User: What surface does this antibody Fv cover on its target, a Rieske domain-containing protein from Gammaproteobacteria?

Target: MNEWINVIAVSALPEGERHLTMAKGHPILIFNLEGNFYAIEDCCTHQGLPLSDGELQGNEITCPFHGAKFNIITGEVTEPPAFENLITFETRVIEGMLQILI

Starting Fv: VH: QVQLVESGGGVVQPGRSLRLSCASSGFTFSDHDMHWVRQPPGKGLEWVAFIISNGSKKYYSDSVKGRFTISRDNSKNTVYLQMNSLRAEDTALYYCARRMEGGRYGNDMDYWGQGTLVTVSS VL: EIVLTQSPSSLSASVQDRVTITCRASQVVYYPLAWFQQKPGKAPKLLIYATDKLQSGVPSRFRGSGSGTDFTLTISSLQPEDFATYYCQQIDPKSWTFGGGTKVDIK

The two are predicted to dock like this:
């Protein structure tokens, strides 16, 4: 059953920053990109290694291990060796608190 | 029948170099990232180095960074550890370990070799 | 850099005892944790991955749990083959950290 879970105050995640959290056993990586918040599972679909240290260029994160790339907004895989999309989570802001739906 | 066999250990003086090899069989070596992990006699495990399956990315613990180099030759199914400027604290049994294909979060070292002993003493 | 501190460093127990080993991270851990078993003269063996998932062939008496800074490995009914040293391990992006180990001896 999906529910809205508090993550972090919006003031603690400035534009261009990312935040790693854990919810329901999943590592979740959240980006503030131009004032919008996007949440992905922190697990590259190629080999399951973390994306948290990956370089972000525009909307595209590069896995720092094998170089697979993903759109952080849609979760769509954009470059091999991954071939499956990331899991994404809906976000919202309620009274200055960022929440994810998980 | 996954096998990993380390070799090249021995006794060396501080400041010298040594090269370890880990020969593999029973799996498609080129599909797997590889680790070196060491264990000083009577002590715990310490991760040393990591190399991705195609060899293009390498990561090291702070204790060996700048002195050790991990490499691999996929045509020989072998991973190497070049150890330069050896110190007494590098004395340990050195294991190679395979990262499980499709593993999660980088902590799935599912097969290990028997280790090769490196002793650094004057 | 994350430091994993295991407690106790050693313990003595009897066959059929319930054994609990803890692993504490020096800061909040956002990645799942692994546990390894090592018998004298042998290489470590993967026991638990993803904090609470049993590796293939591992008996169900082993159970992993925890989150944040505190993780546990529980052996519900200790068997003679379980006398070994146990290590926790966690990725800290681009590095791998082991705990100091917990030796489980026969009483």
């Amino acid at each position: 059953m999906n529910e809205w879970i508090n993550v972090i105050a919006v003031s603690a995640l400035p534009e261009g920053e990312r935040h790693l959290t854990m919810a329901k056993g999943h590592p979740i990586l959240i980006f503030n990109l131009e004032g919008n918040f996007y949440a992905i599972e922190d697990c590259c679909t190629h080999q399951g290694l973390p994306l948290s240290d990956g370089e972000l260029q525009g909307n595209e994160i590069t896995c720092p291990f094998h170089g697979a790339k993903f759109n952080i907004i849609t979760g769509e895989v954009t470059e091999p060796p991954a071939f499956e999309n990331l899991i994404t989570f809906e976000t919202r802001v309620i009274e200055g608190m960022l929440q994810i739906l998980i | 029948q996954v096998q990993l066999v380390e070799s090249g250990g021995g006794v060396v003086q501080p400041g010298r170099s040594l090269r370890l090899s880990c020969a593999s069989s029973g799996f498609t070596f080129s599909d797997h990232d590889m680790h070196w992990v060491r264990q000083p006699p009577g002590k715990g495990l310490e991760w040393v180095a990591f190399i991705i399956s195609n060899g293009s990315k390498k990561y090291y613990s702070d204790s060996v960074k700048g002195r050790f180099t991990i490499s691999r030759d996929n045509s020989k199914n072998t991973v190497y550890l070049q150890m330069n400027s050896l110190r007494a604290e590098d004395t340990a049994l050195y294991y190679c370990a395979r990262r499980m294909e499709g593993g999660r979060y980088g902590n799935d070292m599912d097969y290990w070799g028997q280790g090769t002993l490196v002793t650094v003493s004057s | 850099e994350i430091v994993l501190t295991q407690s106790p460093s050693s313990l003595s127990a009897s066959v059929q005892d319930r054994v609990t080993i803890t692993c504490r991270a020096s800061q909040v851990v956002y990645y799942p944790l692994a546990w390894f078993q090592q018998k004298p003269g042998k290489a470590p063996k993967l026991l638990i991955y993803a904090t609470d998932k049993l590796q293939s062939g591992v008996p169900s008496r082993f159970r992993g749990s925890g989150s944040g800074t505190d993780f546990t490995l529980t052996i519900s009914s200790l068997q003679p083959e379980d006398f070994a040293t146990y290590y926790c391990q966690q990725i800290d992006p681009k590095s791998w950290t082991f705990g100091g180990g917990t030796k489980v001896d026969i009483k």

Expert: It covers mostly loops, around target C43 to D53 and P64 to H66, along with strand residues such as L20, P27 and E41. Numbering is sequential along each chain, and binder residues are marked heavy or light. All structures and binding effects here are model predictions, not experimental findings.

User: With that Fv as the baseline, what does light P93R do?

Expert: It ranks about the same and is not kept. The CDR-L3 proline only grazes target S52 and D53, whereas arginine hydrogen-bonds to S52 and forms a salt bridge with D53. Heavy R99 and G102 lose hydrogen bonds to target Q47, which may cancel the gain.

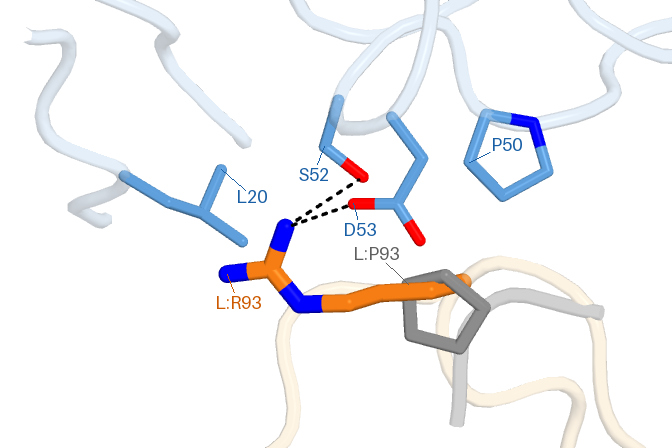
Light P93R near target S52 and D53, with the old side chain gray, the new one orange and the target blue. The close-ups each come from a single predicted structure, whose polar contacts are dashed; the discussion ignores those that don't recur across predictions.

User: And heavy R99M with light P32V?

Expert: The ranking holds level, so the baseline stays. In CDR-H3, methionine keeps arginine's packing on target L49 but gives up its hydrogen bonds to Q47, which therefore seem dispensable. In CDR-L1, proline brushes target M22 and P27, while valine finds no lasting contact.

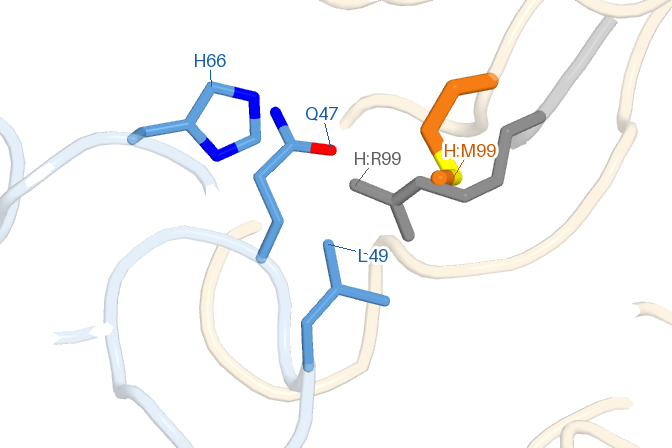
Heavy R99M with target Q47, L49 and H66.

User: What about heavy R99L/R104Y?

Expert: This variant ranks worse. It has no reliable pose, so its contacts are unknown. Neither replacement keeps arginine's charge, and heavy R104 in CDR-H3 forms a salt bridge with target E41 in the baseline. Losing that could matter, though either edit might be responsible.

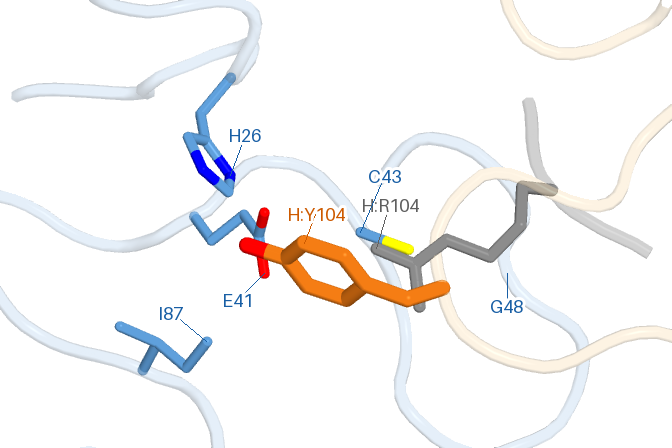
Heavy R104Y laid onto the baseline pose, near target H26, E41 and C43.

User: How does heavy R99L fare alone?

Expert: The modelled interaction is about as strong as the baseline's, and the edit is set aside. Leucine only skims target Q47, and the pose shifts: heavy K57 takes over from heavy Y59 in bonding to the target P64 backbone. The previous decline thus points to heavy R104Y, alone or in combination.

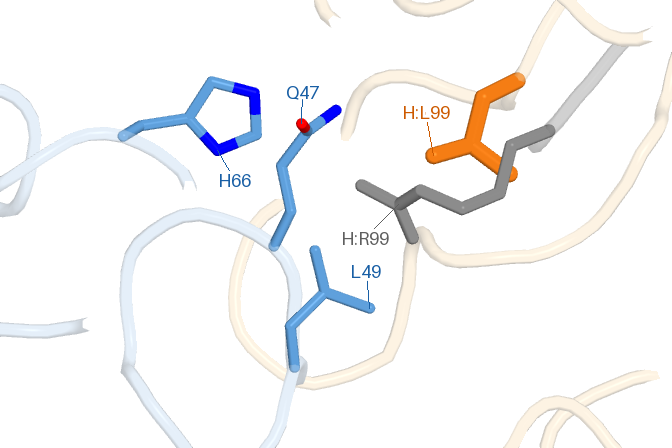
Heavy R99L beside target Q47 and L49.

User: What happens with heavy Y59L and light Y31T?

Expert: The modelled interaction gets far weaker, with no trustworthy pose. In the baseline, heavy Y59 in CDR-H2 rests on target F65 and bonds to the P64 backbone. Light Y31 in CDR-L1 lies against target L20, P27, D42 and P50 and hydrogen-bonds to D42 and S52. Both rings go at once, so their effects cannot be separated.

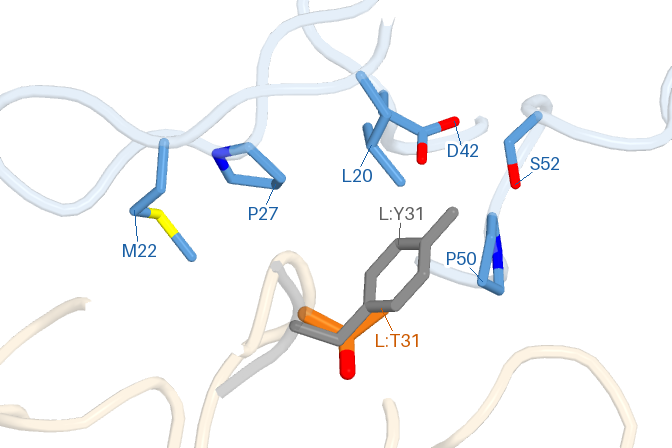
Light Y31T amid target L20, P27, D42, P50 and S52.

User: And heavy I52L/R104Y/G106A?

Expert: It ranks worse, and its placement is uncertain. Heavy I52 in CDR-H2 normally sits against target F65 and H66, while heavy G106 lies just beside G48 and L49. Giving up the salt bridge to target E41 is again a possible cause, but the other edits cloud that reading.

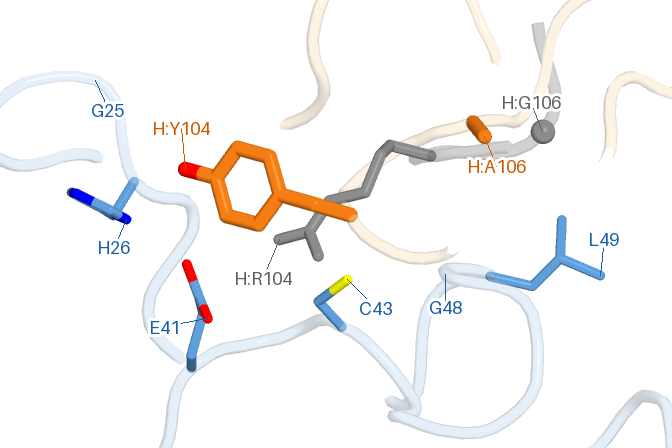
Heavy R104Y/G106A overlaid on the baseline pose, with target E41, C43, G48 and L49.

User: What comes of heavy E101N/R104S with light Y30W?

Expert: A worse ranking, without a dependable pose. In the baseline, heavy E101 hardly reaches target Q47, and light Y30 covers target L20 and T21. Serine cannot supply the charge of heavy R104, and tryptophan may fit the strand differently, but neither explanation is isolated.

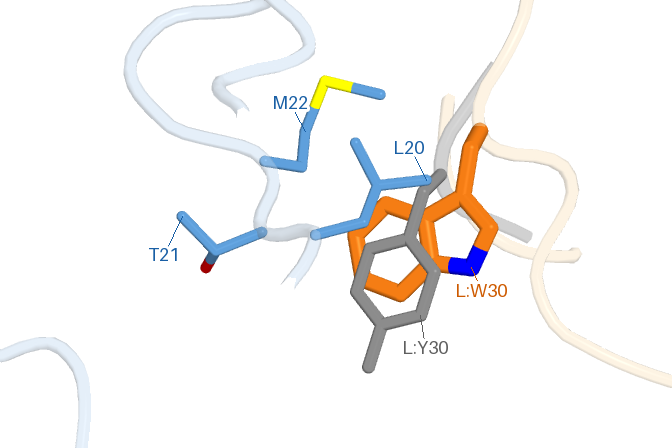
Light Y30W by target L20, T21 and M22.

User: What does light Y31V do by itself?

Expert: It ranks far worse. No pose is convincing, but this time the loss belongs to a single edit. Valine is probably too short to span target L20, P27 and P50 as tyrosine does, and it has no hydroxyl for D42 and S52.

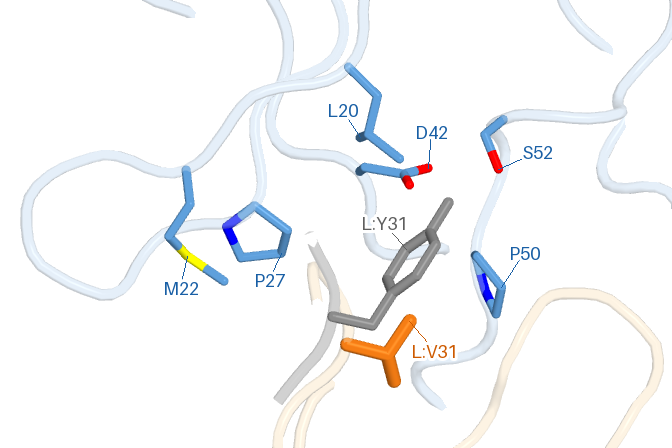
Light Y31V with target L20, P27, D42, P50 and S52.

User: How about heavy S53D/E101Y?

Expert: The variant ranks better and becomes the baseline. Tyrosine in CDR-H3 lies against target Q47, which glutamate only brushes. Aspartate in CDR-H2, like serine, stays on the fringe of target H66. The added packing may help, though the edits share the credit.

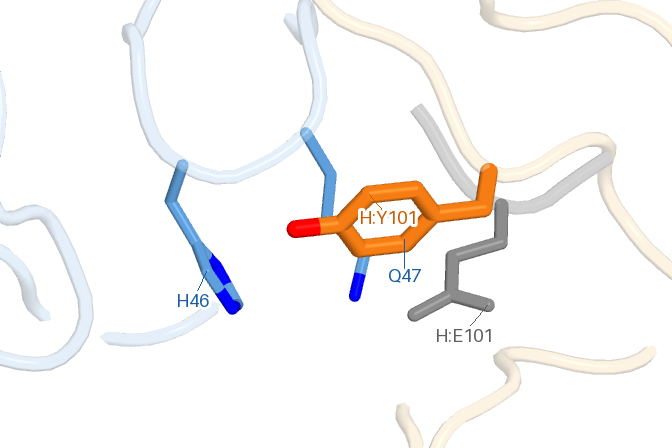
Heavy E101Y next to target H46 and Q47.

User: From there, what about heavy D53I with light K94Y?

Expert: The modelled interaction becomes much weaker, and the pose is unresolved. Heavy D53 has little contact to lose, while light K94 in CDR-L3 leans on target D53 and P64. Both edits swap charges for bulky, more hydrophobic groups, which may suit these polar edges poorly.

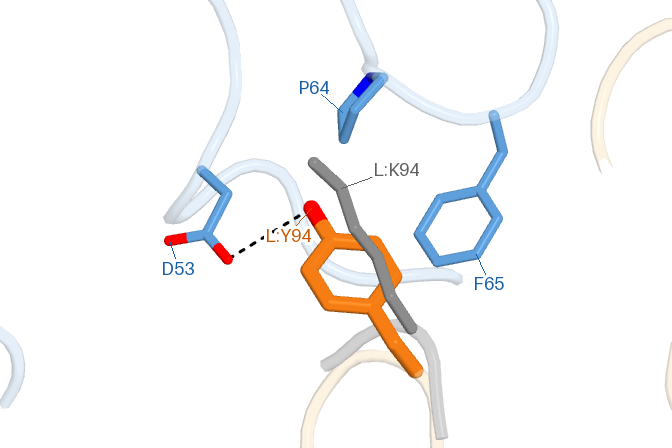
Light K94Y near target D53, P64 and F65.

User: And heavy D33E/K57L?

Expert: This pair ranks far worse, leaving no reliable pose. Heavy D33 in CDR-H1 presses against target H66 and hydrogen-bonds to it, whereas heavy K57 only grazes P64 and F65. Glutamate keeps the charge, but its extra length could misplace that bond. The leucine may also contribute.

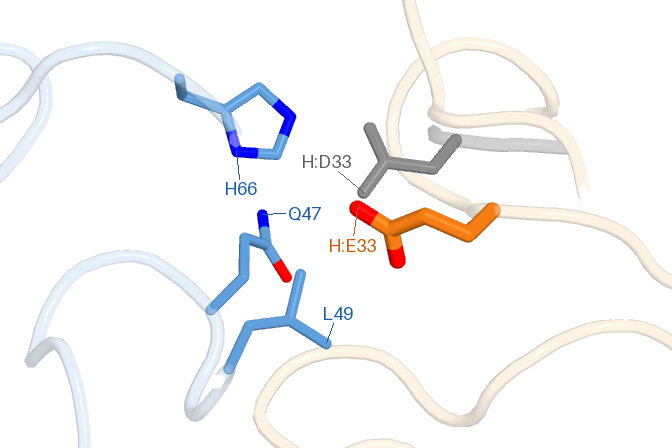
Heavy D33E with target Q47, L49 and H66.

User: What does heavy G106A with light Y31F/P32Y give?

Expert: The modelled interaction gets stronger, and all three edits enter the baseline. Light F31 gives up tyrosine's hydrogen bonds but packs against target P27, L49 and P50. Light Y32 reaches P27, where proline has no stable contact. Heavy A106 remains marginal, and heavy Y101 slips from target Q47. Aromatic cover of this nonpolar patch plausibly helps, though no edit is isolated.

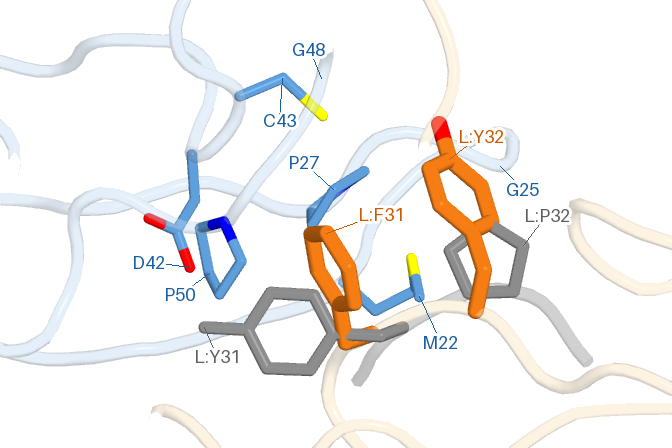
Light Y31F/P32Y near target P27, D42, C43 and P50.

User: What about heavy F50M with light F31L?

Expert: It ranks far worse. Methionine in CDR-H2 still meets target F65, as phenylalanine does, but light L31 retains only P50, letting go of P27 and L49. A salt bridge from heavy R104 to target E41 returns without rescuing the variant. Together with the valine and threonine variants, this suggests light position 31 needs a ring, although heavy F50M may cost something too.

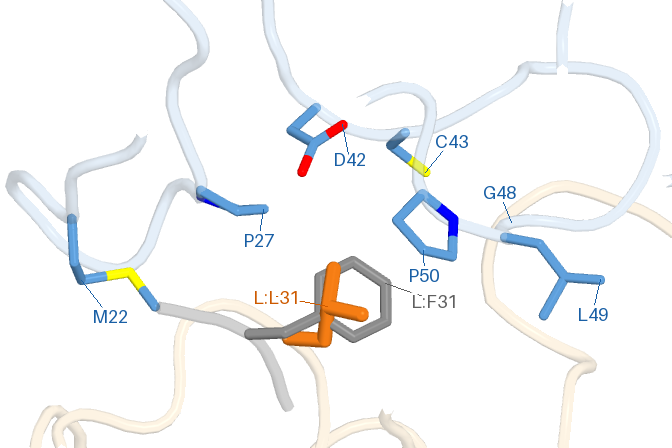
Light F31L with target P27, L49 and P50.

User: And heavy R99L/Y101E?

Expert: This combination ranks better and is carried forward. Leucine packs on target Q47 without arginine's hydrogen bonds, and the restored glutamate, like the tyrosine, only skims Q47. Elsewhere in CDR-H3, heavy G103 and R104 gain backbone bonds to target H46 and T45, and R104 pairs with E41. The loop may be settling differently. Since heavy R99L alone is neutral in the starting Fv, context seems to matter.

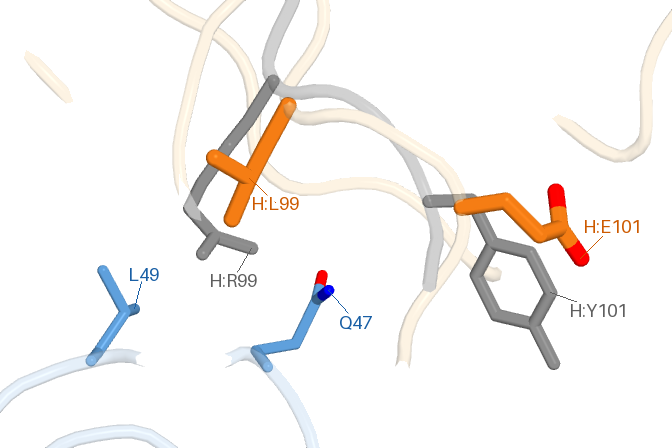
Heavy R99L/Y101E beside target Q47 and L49.

User: What is the effect of light K94D?

Expert: The modelled interaction strengthens, making this the new baseline. Lysine forms a salt bridge with target D53, while aspartate puts a like charge close to it. That would ordinarily be unfavorable, so the contacts do not explain the gain.

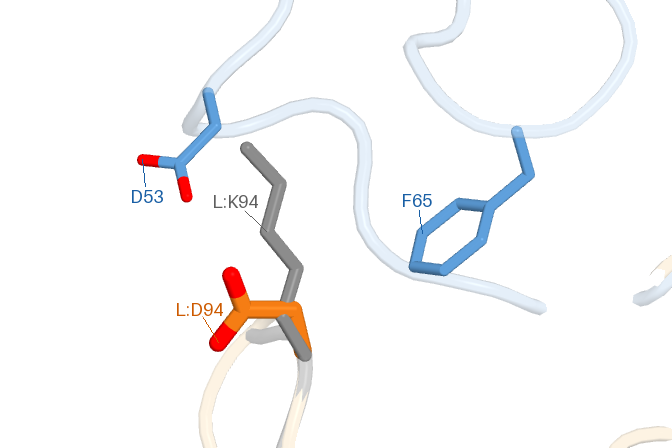
Light K94D near target D53 and F65.

User: How does heavy D33H/Y59N do?

Expert: Its ranking is far worse, and no pose can be trusted. The edits remove the carboxylate that bonds to target H66 and the ring that rests on F65. Disturbing both contacts with one target loop probably accounts for the drop, in unknown proportions.

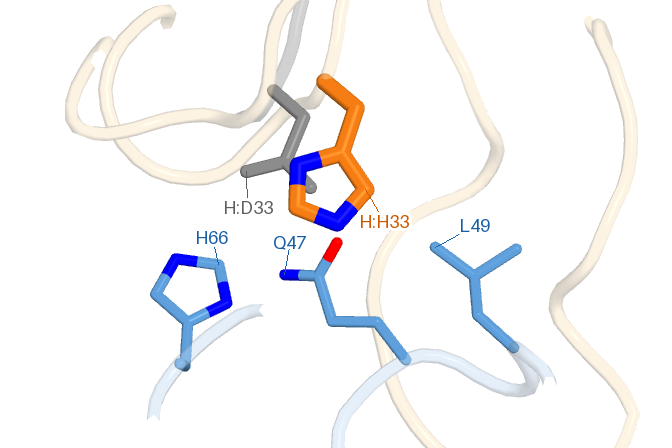
Heavy D33H with target Q47, L49 and H66.

User: And heavy I52V/G103T?

Expert: The modelled interaction gets weaker. Valine keeps isoleucine's contact with target H66 and adds F65. Threonine, however, loses the backbone bonds that glycine makes to target H46 and G48, and heavy Y105 loses its bond to E41. A branched side chain may hinder the loop's close approach, though the valine cannot be cleared.

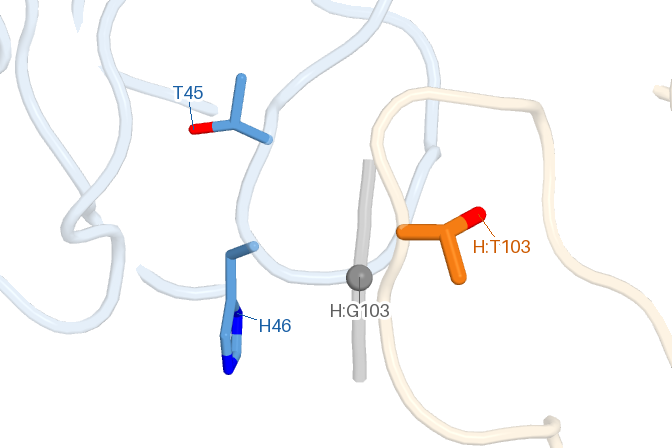
Heavy G103T beside target T45 and H46.

User: What about heavy Y59L/M100R?

Expert: It ranks far worse. Leucine scarcely reaches target F65, where tyrosine packs. In CDR-H3, arginine loses the hydrogen bond from methionine's backbone to target Q47, and heavy L99 comes away from Q47 too. Either loss could be behind the decline.

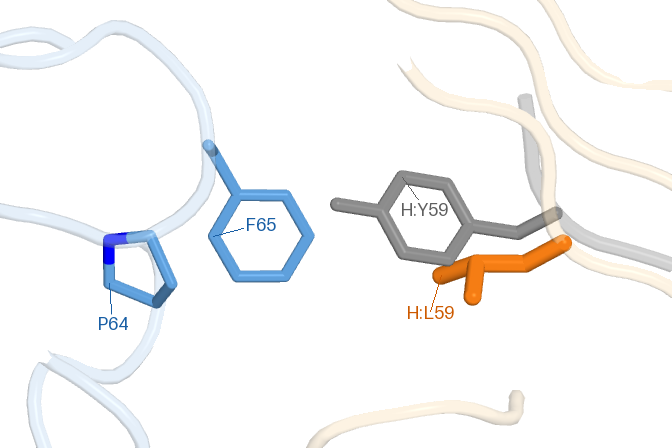
Heavy Y59L near target P64 and F65.

User: Which design is best overall?

Expert: The one carrying heavy S53D/R99L/G106A and light Y31F/P32Y/K94D, with heavy E101 back as it began. It ranks far better than the starting Fv, and its predicted interface is confident.

Final Fv: VH: QVQLVESGGGVVQPGRSLRLSCASSGFTFSDHDMHWVRQPPGKGLEWVAFIIDNGSKKYYSDSVKGRFTISRDNSKNTVYLQMNSLRAEDTALYYCARLMEGGRYANDMDYWGQGTLVTVSS VL: EIVLTQSPSSLSASVQDRVTITCRASQVVYFYLAWFQQKPGKAPKLLIYATDKLQSGVPSRFRGSGSGTDFTLTISSLQPEDFATYYCQQIDPDSWTFGGGTKVDIK

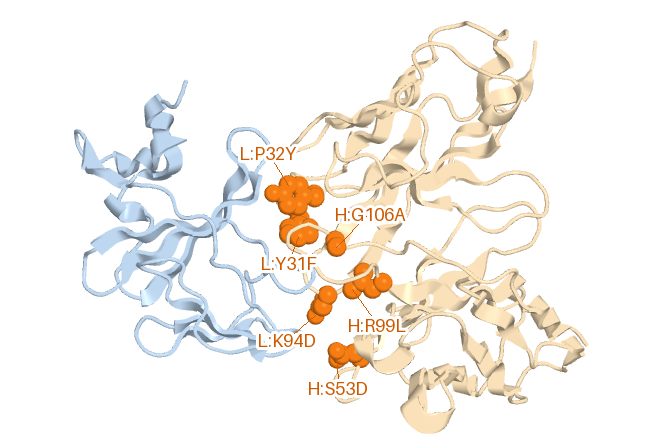
The final complex, with the target pale blue, the binder pale orange and side chains that differ from the start as orange spheres.

User: So what does this target want from a binder?

Expert: The predictions favor aromatic cover of target P27, L49 and P50. The clearest requirement is a ring at light position 31, where the hydroxyl appears optional. In the final model, light Y32 also packs on target P27 and C43 and bonds to H26 and E41, while light Y30 covers L20 and T21.

Around target F65 and H66, they favor the short acid heavy D33 and the rings of heavy F50 and Y59, though that evidence comes from combined edits.

Along target T45 to G48, they favor a close CDR-H3 backbone, with glycine at heavy position 103 and hydrogen bonds from heavy M100 and N107. Leucine suffices at heavy position 99. Heavy R104 seems worth keeping, though it ends up paired with target E84 while heavy Y105 bonds to E41.

The predictions argue against shrinking those rings, altering heavy D33 or crowding heavy G103. They also discourage judging by salt bridges alone: adding one to target D53 brings no gain, and the favored light D94 gives one up.